Student: The target is a NusG-like N-terminal domain-containing protein from Bacteroidaceae: MVTIDEIAWYPLRITYSQEMKVKEYLDKEHIESFIPMRYVEKECQGKKTRQLVPAIHNLLFIHTCRKKIEEFKRFSLLSSKIRYIMDNNHVPTIVPDKQMMDFIAVAGTLNEHIMYVDPLEIHLKKGERVRVNGGIWEGVVGKFVRIKRGLRVVIAIEGVAAVATASLHPSLVDSIEKKEGFDE

The starting minibinder is: MSKFTKEELIEILMKIHEKLEKLQSKILNYFYKKIKELEKSEKIDYKKIRKLIKEYHAFQRKLDALFEIVAKLYDAVEEYFKRKKKKKKKK

Backbone model:
Amino acid sequence: MVTIDEIAWYPLRITYSQEMKVKEYLDKEHIESFIPMRYVEKECQGKKTRQLVPAIHNLLFIHTCRKKIEEFKRFSLLSSKIRYIMDNNHVPTIVPDKQMMDFIAVAGTLNEHIMYVDPLEIHLKKGERVRVNGGIWEGVVGKFVRIKRGLRVVIAIEGVAAVATASLHPSLVDSIEKKEGFDE
Amino acid sequence: MSKFTKEELIEILMKIHEKLEKLQSKILNYFYKKIKELEKSEKIDYKKIRKLIKEYHAFQRKLDALFEIVAKLYDAVEEYFKRKKKKKKKK
Repeated sequence: MVTIDEIAWYPLRITYSQEMKVKEYLDKEHIESFIPMRYVEKECQGKKTRQLVPAIHNLLFIHTCRKKIEEFKRFSLLSSKIRYIMDNNHVPTIVPDKQMMDFIAVAGTLNEHIMYVDPLEIHLKKGERVRVNGGIWEGVVGKFVRIKRGLRVVIAIEGVAAVATASLHPSLVDSIEKKEGFDE
Repeated sequence: MSKFTKEELIEILMKIHEKLEKLQSKILNYFYKKIKELEKSEKIDYKKIRKLIKEYHAFQRKLDALFEIVAKLYDAVEEYFKRKKKKKKKK
């Protein structure tokens, strides 16, 4: 159980698609936050350009304590604009540090081949729990599943978000599931 | 006369916001429980689970719209009392 003063990663829902403005406010308050971003193609004057936009609508992860979040919700410019994403027990979701770091490691690369997937749907897919053993995502832990035409490692934050690596050859992952039955 | 102060209007809006947060949590719990029950069956009905996921997302979009209305009302209250204060200084 995380106390009200204990620092943790909390996913927040942001009203009005103002996640970038919220992040600017939090940066001024010296509070760490993360917004998953992706490139989108935009045409301007007949030229194709890339624009960086939030990958998941109205989502921001804040790294602080609940006491501070409550202050923002009630006594700041963020009042009425942020809310918790609750878990199955009706309490604010907390993302374990390792899971959050792995999510950031994949999402933060801004690789054009990563995919954001529905965490509820990816939950249904069977896949081996693996650790990436090389490349830009070395050390990332997730579920190794087939998505479209490739095998990918998915980091899923239950009820919140899921990001998949680019397609990875099976030789780049190591199983971390223990086998039952043979002890030699 | 039934006039509301800025503080009273903000309090009402924040109470509504809190009730919407509780409703959102209840809706998530309902769908999660139903999906988990279907995952426990001997023969998992993936078509029914995917339908529930679709319905969940539809409800989530409706709740998001309600949150937007509350945020817009909050901003309108702030603007109204900002303009009222400005008019008082004119004389």

Tutor: Every structure and effect described here comes from computational prediction of the interface, not from measurement.

Student: The first round is Glu39→Ala in the binder. That glutamate hydrogen-bonds to target His123 and rests against Leu124. What happens?

Tutor: The change is expected to enhance affinity, so it enters the parent sequence, on which the next round builds. Ala39 only grazes those two residues. Perhaps holding a charge beside a leucine costs more than the hydrogen bond repays.

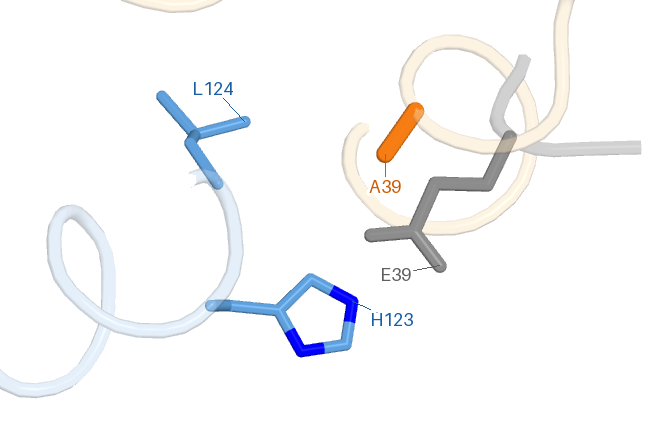
Glu39→Ala beside target His123 and Leu124, with the old side chain gray, the new one orange and target residues blue. Here and below, any dashes link polar atoms that lie close in one sampled model; the description keeps to bonds found in a majority of the models.

Student: Binder His17 lies against target Ser80 and Arg83. What about His17→Val?

Tutor: It is expected to reduce affinity, and histidine stays. Valine merely brushes target Lys73, and binder Gln24 loses its hydrogen bond to target Arg83. The shorter side chain probably cannot reach the surface the ring covers.

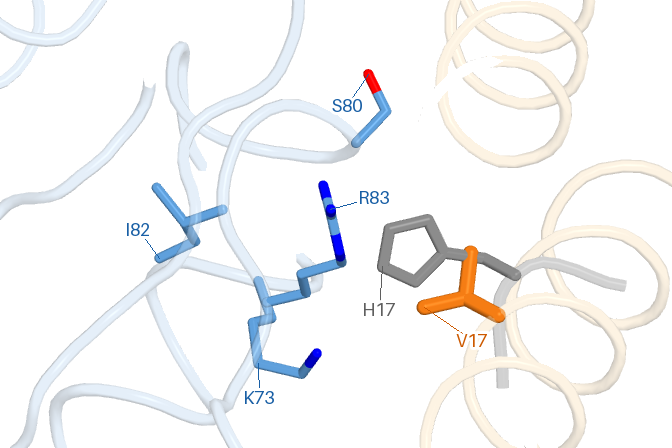
His17→Val with target Lys73, Ser80, Ile82 and Arg83.

Student: And Glu21→Arg/Tyr32→Val? Glu21 forms a salt bridge with target Lys73, touches Arg83 and hydrogen-bonds to the Tyr84 backbone. Binder Tyr32 meets target Leu120 and Glu158.

Tutor: A large reduction in affinity is expected, so neither is kept. The variant cannot be placed reliably, leaving its contacts unknown. Arginine may be repelled by target Lys73 and Arg83, but the two changes cannot be separated.

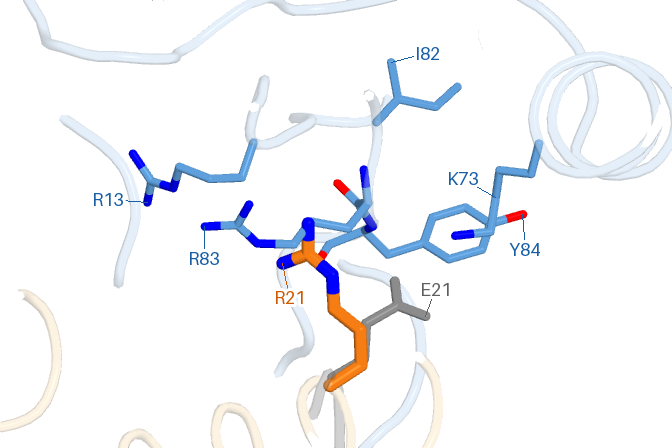
Glu21→Arg, laid onto the parent's pose, near target Lys73, Arg83 and Tyr84.

Student: Binder Gln60 hardly reaches target Arg13. What does Gln60→Asp do?

Tutor: It is expected to enhance affinity and joins the parent sequence. Asp60 forms a salt bridge with target Arg13, as binder Asp64 now does too. Negative charge seems to suit this basic patch.

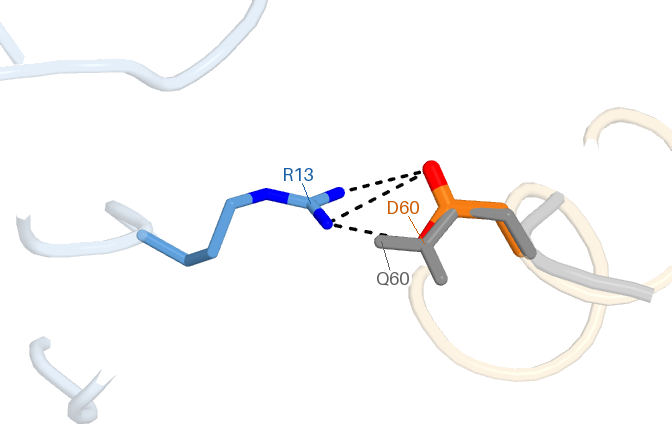
Gln60→Asp with target Arg13.

Student: Next is Ile44→Asn/Phe67→Asn. Ile44, in a loop, skims target Leu124, while Phe67, on the binder's second helix, leans on target Arg83.

Tutor: Together they are expected to reduce affinity sharply and are dropped. Asn44 has no stable target contact, Asn67 still meets target Arg83, and binder Met14 leaves target Ser80. Losing either hydrophobic side chain could be responsible.

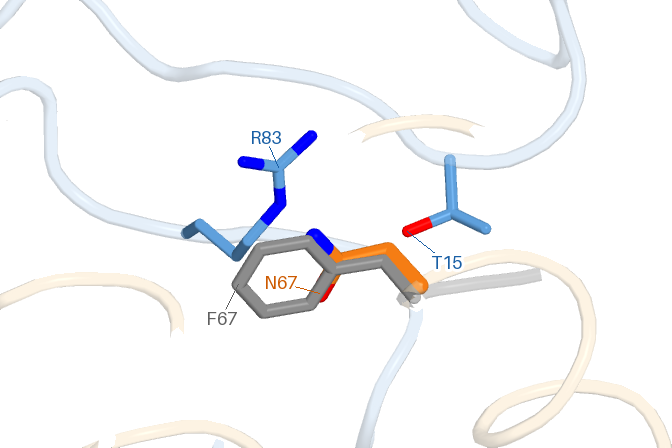
Phe67→Asn with target Thr15 and Arg83.

Student: What about Phe67→Trp/Lys72→Trp? Phe67 covers target Arg83, and binder Lys72 lies against target Tyr16, with a backbone hydrogen bond to it.

Tutor: Expected affinity is greatly reduced, so the parent sequence stands. Trp67 still touches target Arg83, while Trp72 keeps only the backbone bond. Added bulk may shift the helices, though this round cannot say which tryptophan matters.

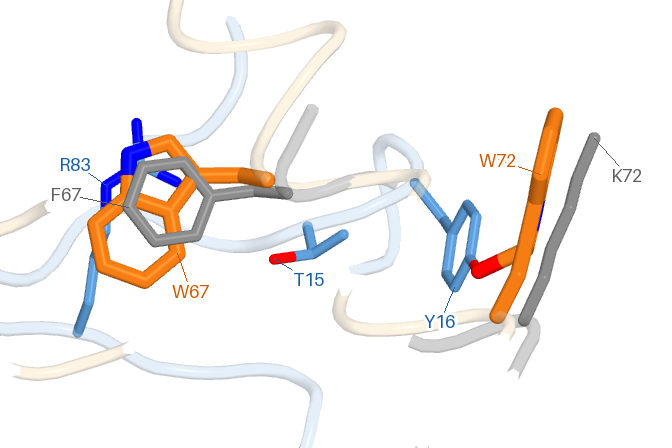
Phe67→Trp/Lys72→Trp with target Thr15, Tyr16 and Arg83.

Student: And Lys72→Arg, at that same contact with target Tyr16?

Tutor: Predicted affinity is essentially unchanged, and lysine stays. Arginine preserves both packing and backbone bond, as might be expected of another long, positive side chain.

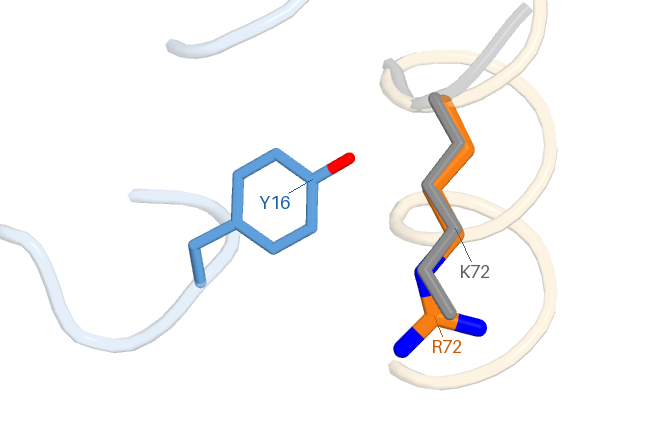
Lys72→Arg with target Tyr16.

Student: Binder Ala39 now sits against target His123. How does Ala39→Phe fare?

Tutor: It is expected to reduce affinity, so alanine remains. The ring reaches target His123 and Leu124, but binder Ile35 loses target Leu120, and binder Lys36 loses target His123 and Glu158. The ring probably crowds out its neighbours' contacts.

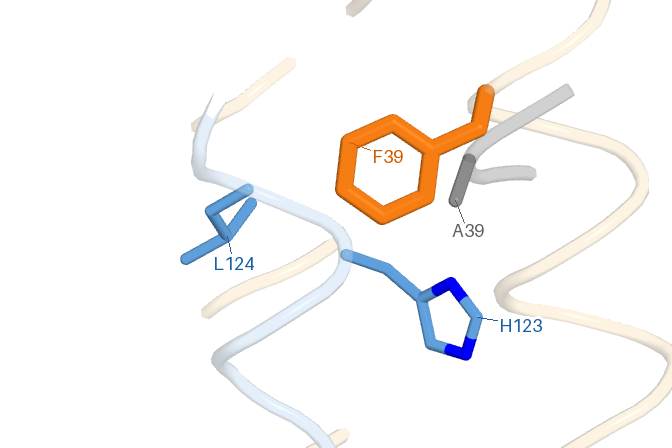
Ala39→Phe with target His123 and Leu124.

Student: What if Lys72→Trp comes alone, replacing the lysine against target Tyr16?

Tutor: No real shift in affinity is expected, and it is not adopted. The backbone bond survives without the packing. This points to Trp67, alone or in combination, as the trouble in the double tryptophan variant.

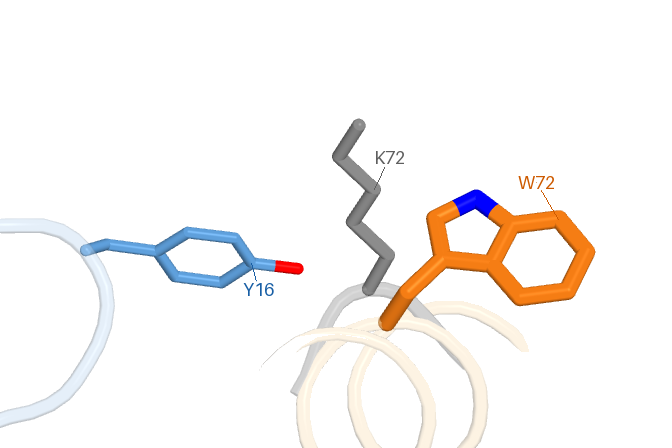
Lys72→Trp with target Tyr16.

Student: Binder Lys36 touches target His123 and forms a salt bridge with Glu158. What follows from Lys36→Phe?

Tutor: Reduced affinity is expected, and lysine is retained. Phenylalanine still meets target His123 but cannot pair with Glu158, which also loses its hydrogen bond from binder Tyr32. Those polar losses are the likely cause.

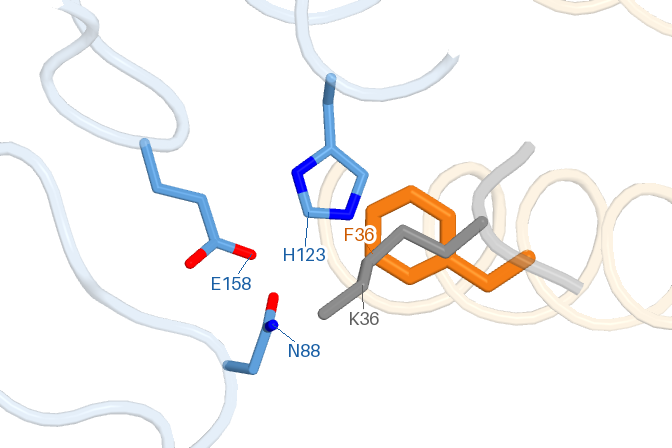
Lys36→Phe with target Asn88, His123 and Glu158.

Student: Then comes Thr5→Ser/Gln24→Glu. Thr5, in a loop, has no lasting target contact, and Gln24 hydrogen-bonds to target Arg83.

Tutor: The pair is expected to enhance affinity, and both enter the parent sequence. Glu24 lies along target Arg83 and forms a salt bridge with it, while Ser5 remains unengaged. Charge pairing is a plausible explanation, although neither change is tested alone.

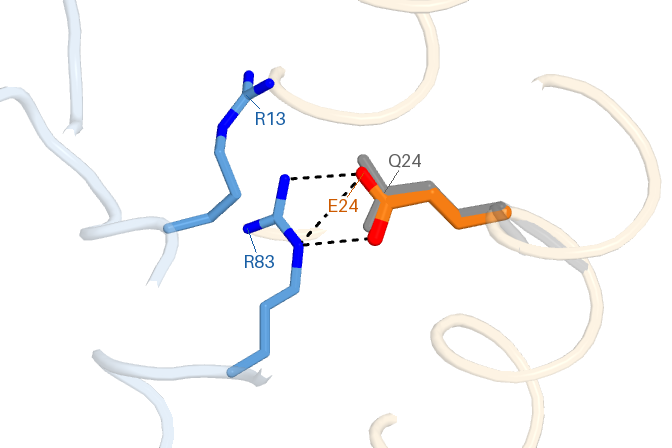
Gln24→Glu with target Arg13 and Arg83.

Student: How about Lys33→Glu/Tyr46→Trp? Lys33 touches target Asn88, and Tyr46 touches target Leu124.

Tutor: This combination is expected to reduce affinity and is set aside. Trp46 keeps its partner, but Glu33 has none, and binder Lys36 and Ala39 lose target His123. Either the reversed charge or the larger ring might disturb this region.

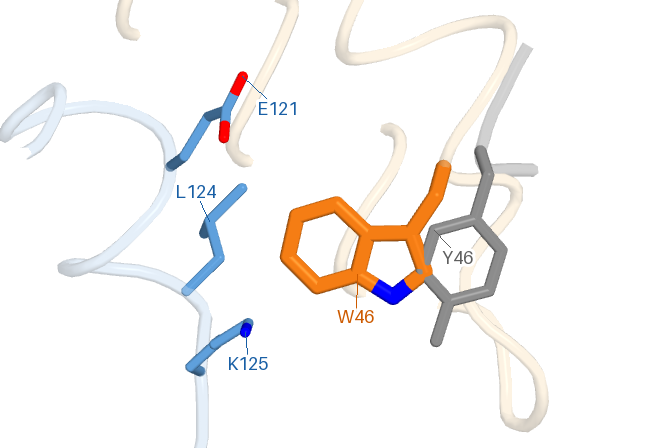
Tyr46→Trp with target Glu121, Leu124 and Lys125.

Student: Binder Ser25 nestles against target Met86 and hydrogen-bonds to His90. What does Ser25→Arg do?

Tutor: It is expected to reduce affinity greatly, so serine stays. Arginine touches both residues without the hydrogen bond, and binder Asn29 loses its bond to the backbone of target Asp87. The site may be too tight for so long a side chain.

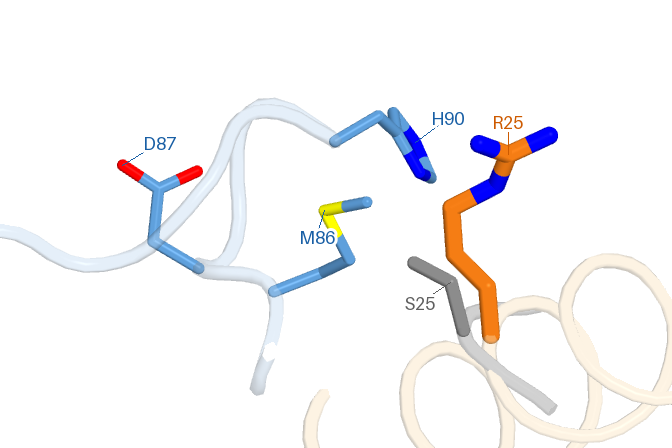
Ser25→Arg with target Met86, Asp87 and His90.

Student: And Phe67→Ser, replacing the ring against target Arg83?

Tutor: A steep reduction in affinity is predicted, and phenylalanine is kept. Serine hydrogen-bonds to target Arg83, but that apparently cannot replace a broad aromatic face against the arginine. As a lone change, it shows that this position matters in itself.

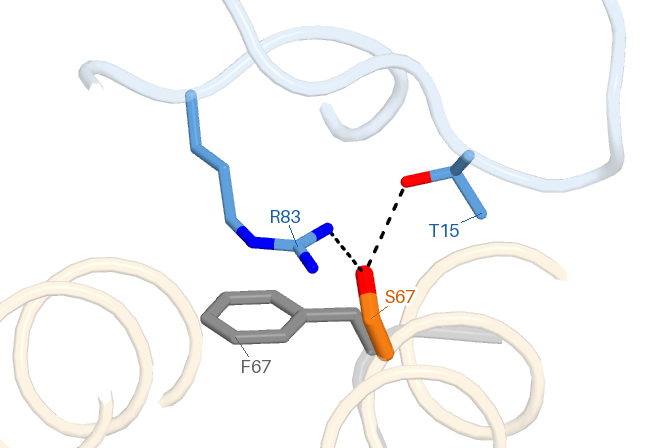
Phe67→Ser with target Thr15 and Arg83.

Student: What of Glu24→Phe/Ala71→Thr? Glu24 pairs with target Arg83, and Ala71 sits against target Tyr16.

Tutor: They are expected to reduce affinity substantially, and neither is carried forward. Phe24 finds no steady partner. Thr71 touches target Thr15 and hydrogen-bonds to the Ser80 backbone, while binder Asp75 loses its salt bridge to target Lys81. Lost charge pairs may explain the result, but either change could contribute.

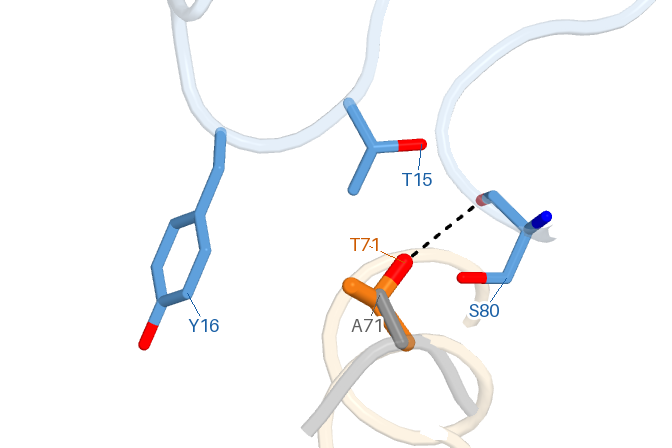
Ala71→Thr with target Thr15, Tyr16 and Ser80.

Student: Binder Tyr46 rests on target Leu124. Does Tyr46→Phe matter?

Tutor: Expected affinity stays about level, so the parent sequence stands. Phenylalanine keeps the contact, suggesting that the hydroxyl is dispensable.

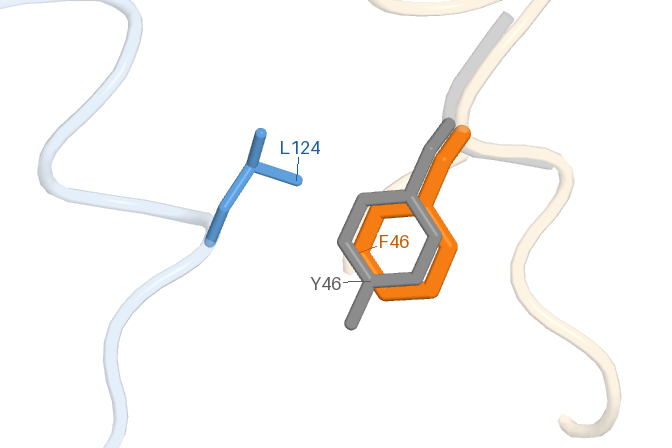
Tyr46→Phe with target Leu124.

Student: And Tyr46→Val, against the same leucine?

Tutor: That is also expected to leave affinity much the same, and tyrosine remains. Valine still reaches target Leu124, while binder Arg50 gains contact with it and a salt bridge to target Glu121. A smaller hydrophobic group seems sufficient.

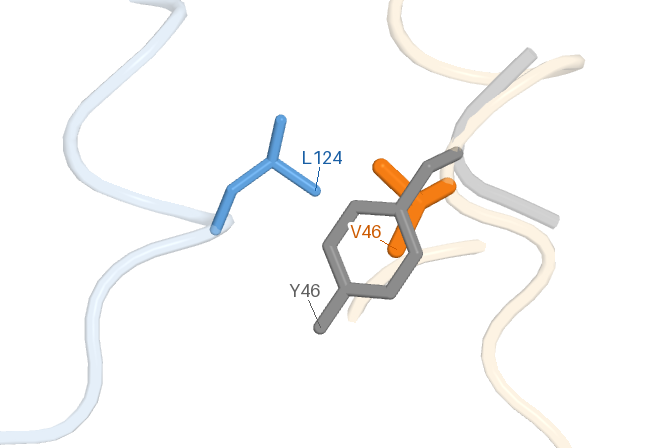
Tyr46→Val with target Leu124.

Student: What about Ser25→Ala/Tyr32→Asn? Ser25 meets target Met86 and His90. Binder Tyr32 covers target Leu120, His123, Glu158 and Gly159, hydrogen-bonding to the histidine and glutamate.

Tutor: Little difference in affinity is expected, and the pair is not adopted. Ala25 keeps target Met86, and binder Asn29 now hydrogen-bonds to target His90. Asn32 retains target Leu120 and both hydrogen bonds. These polar contacts may make up for the smaller side chains, though opposing effects could also cancel.

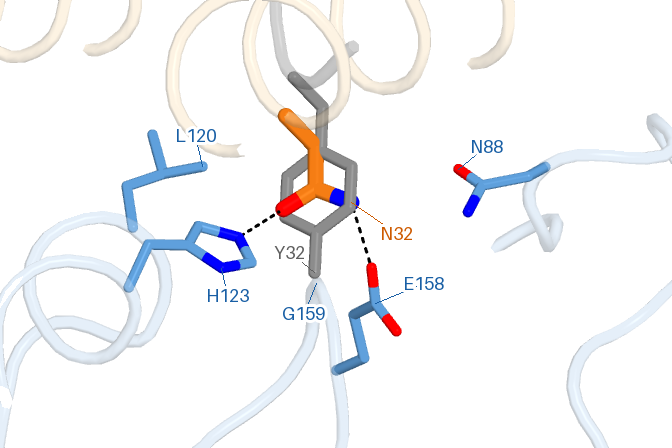
Tyr32→Asn with target Leu120, His123, Glu158 and Gly159.

Student: Which design is best overall?

Tutor: The one carrying Thr5→Ser/Gln24→Glu/Glu39→Ala/Gln60→Asp. Together these changes are expected to enhance affinity greatly over the start, and the interface is predicted with confidence. Its sequence is: MSKFSKEELIEILMKIHEKLEKLESKILNYFYKKIKELAKSEKIDYKKIRKLIKEYHAFDRKLDALFEIVAKLYDAVEEYFKRKKKKKKKK

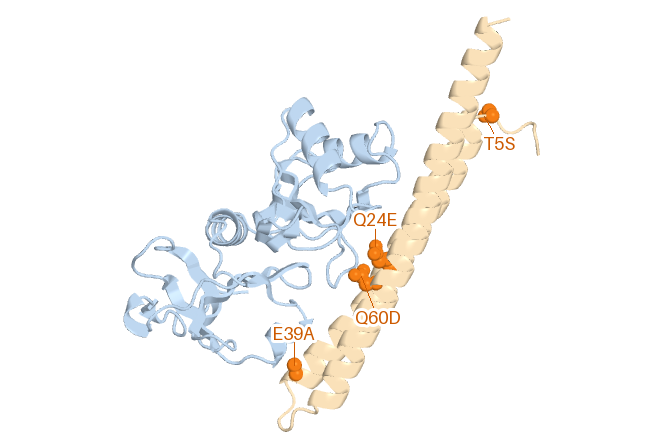
The final complex, with the target pale blue, the binder pale orange and side chains that differ from the start as orange spheres.

Student: So what does this target want from a binder?

Tutor: The predictions favor acidic side chains facing its basic patch: binder Glu21 at target Lys73, binder Glu24 and Asp64 at target Arg83, and binder Asp60 near target Arg13, although that last salt bridge is not among the final model's main contacts. They also favor Phe67 against target Arg83, since every variant replacing it fares far worse.

Along the binder's first helix, they favor histidine at 17, small residues at 25 and 39, a hydrogen-bonding side chain at 32, and lysine at 36 to pair with target Glu158. Binder position 46 accepts several hydrophobic residues against target Leu124, and position 72 tolerates arginine or tryptophan. The predictions argue against adding bulk at 25 or 39, or trading the charge pairs at 24 and 36 for aromatic rings, though the evidence at 21, 24 and 32 comes only from paired changes.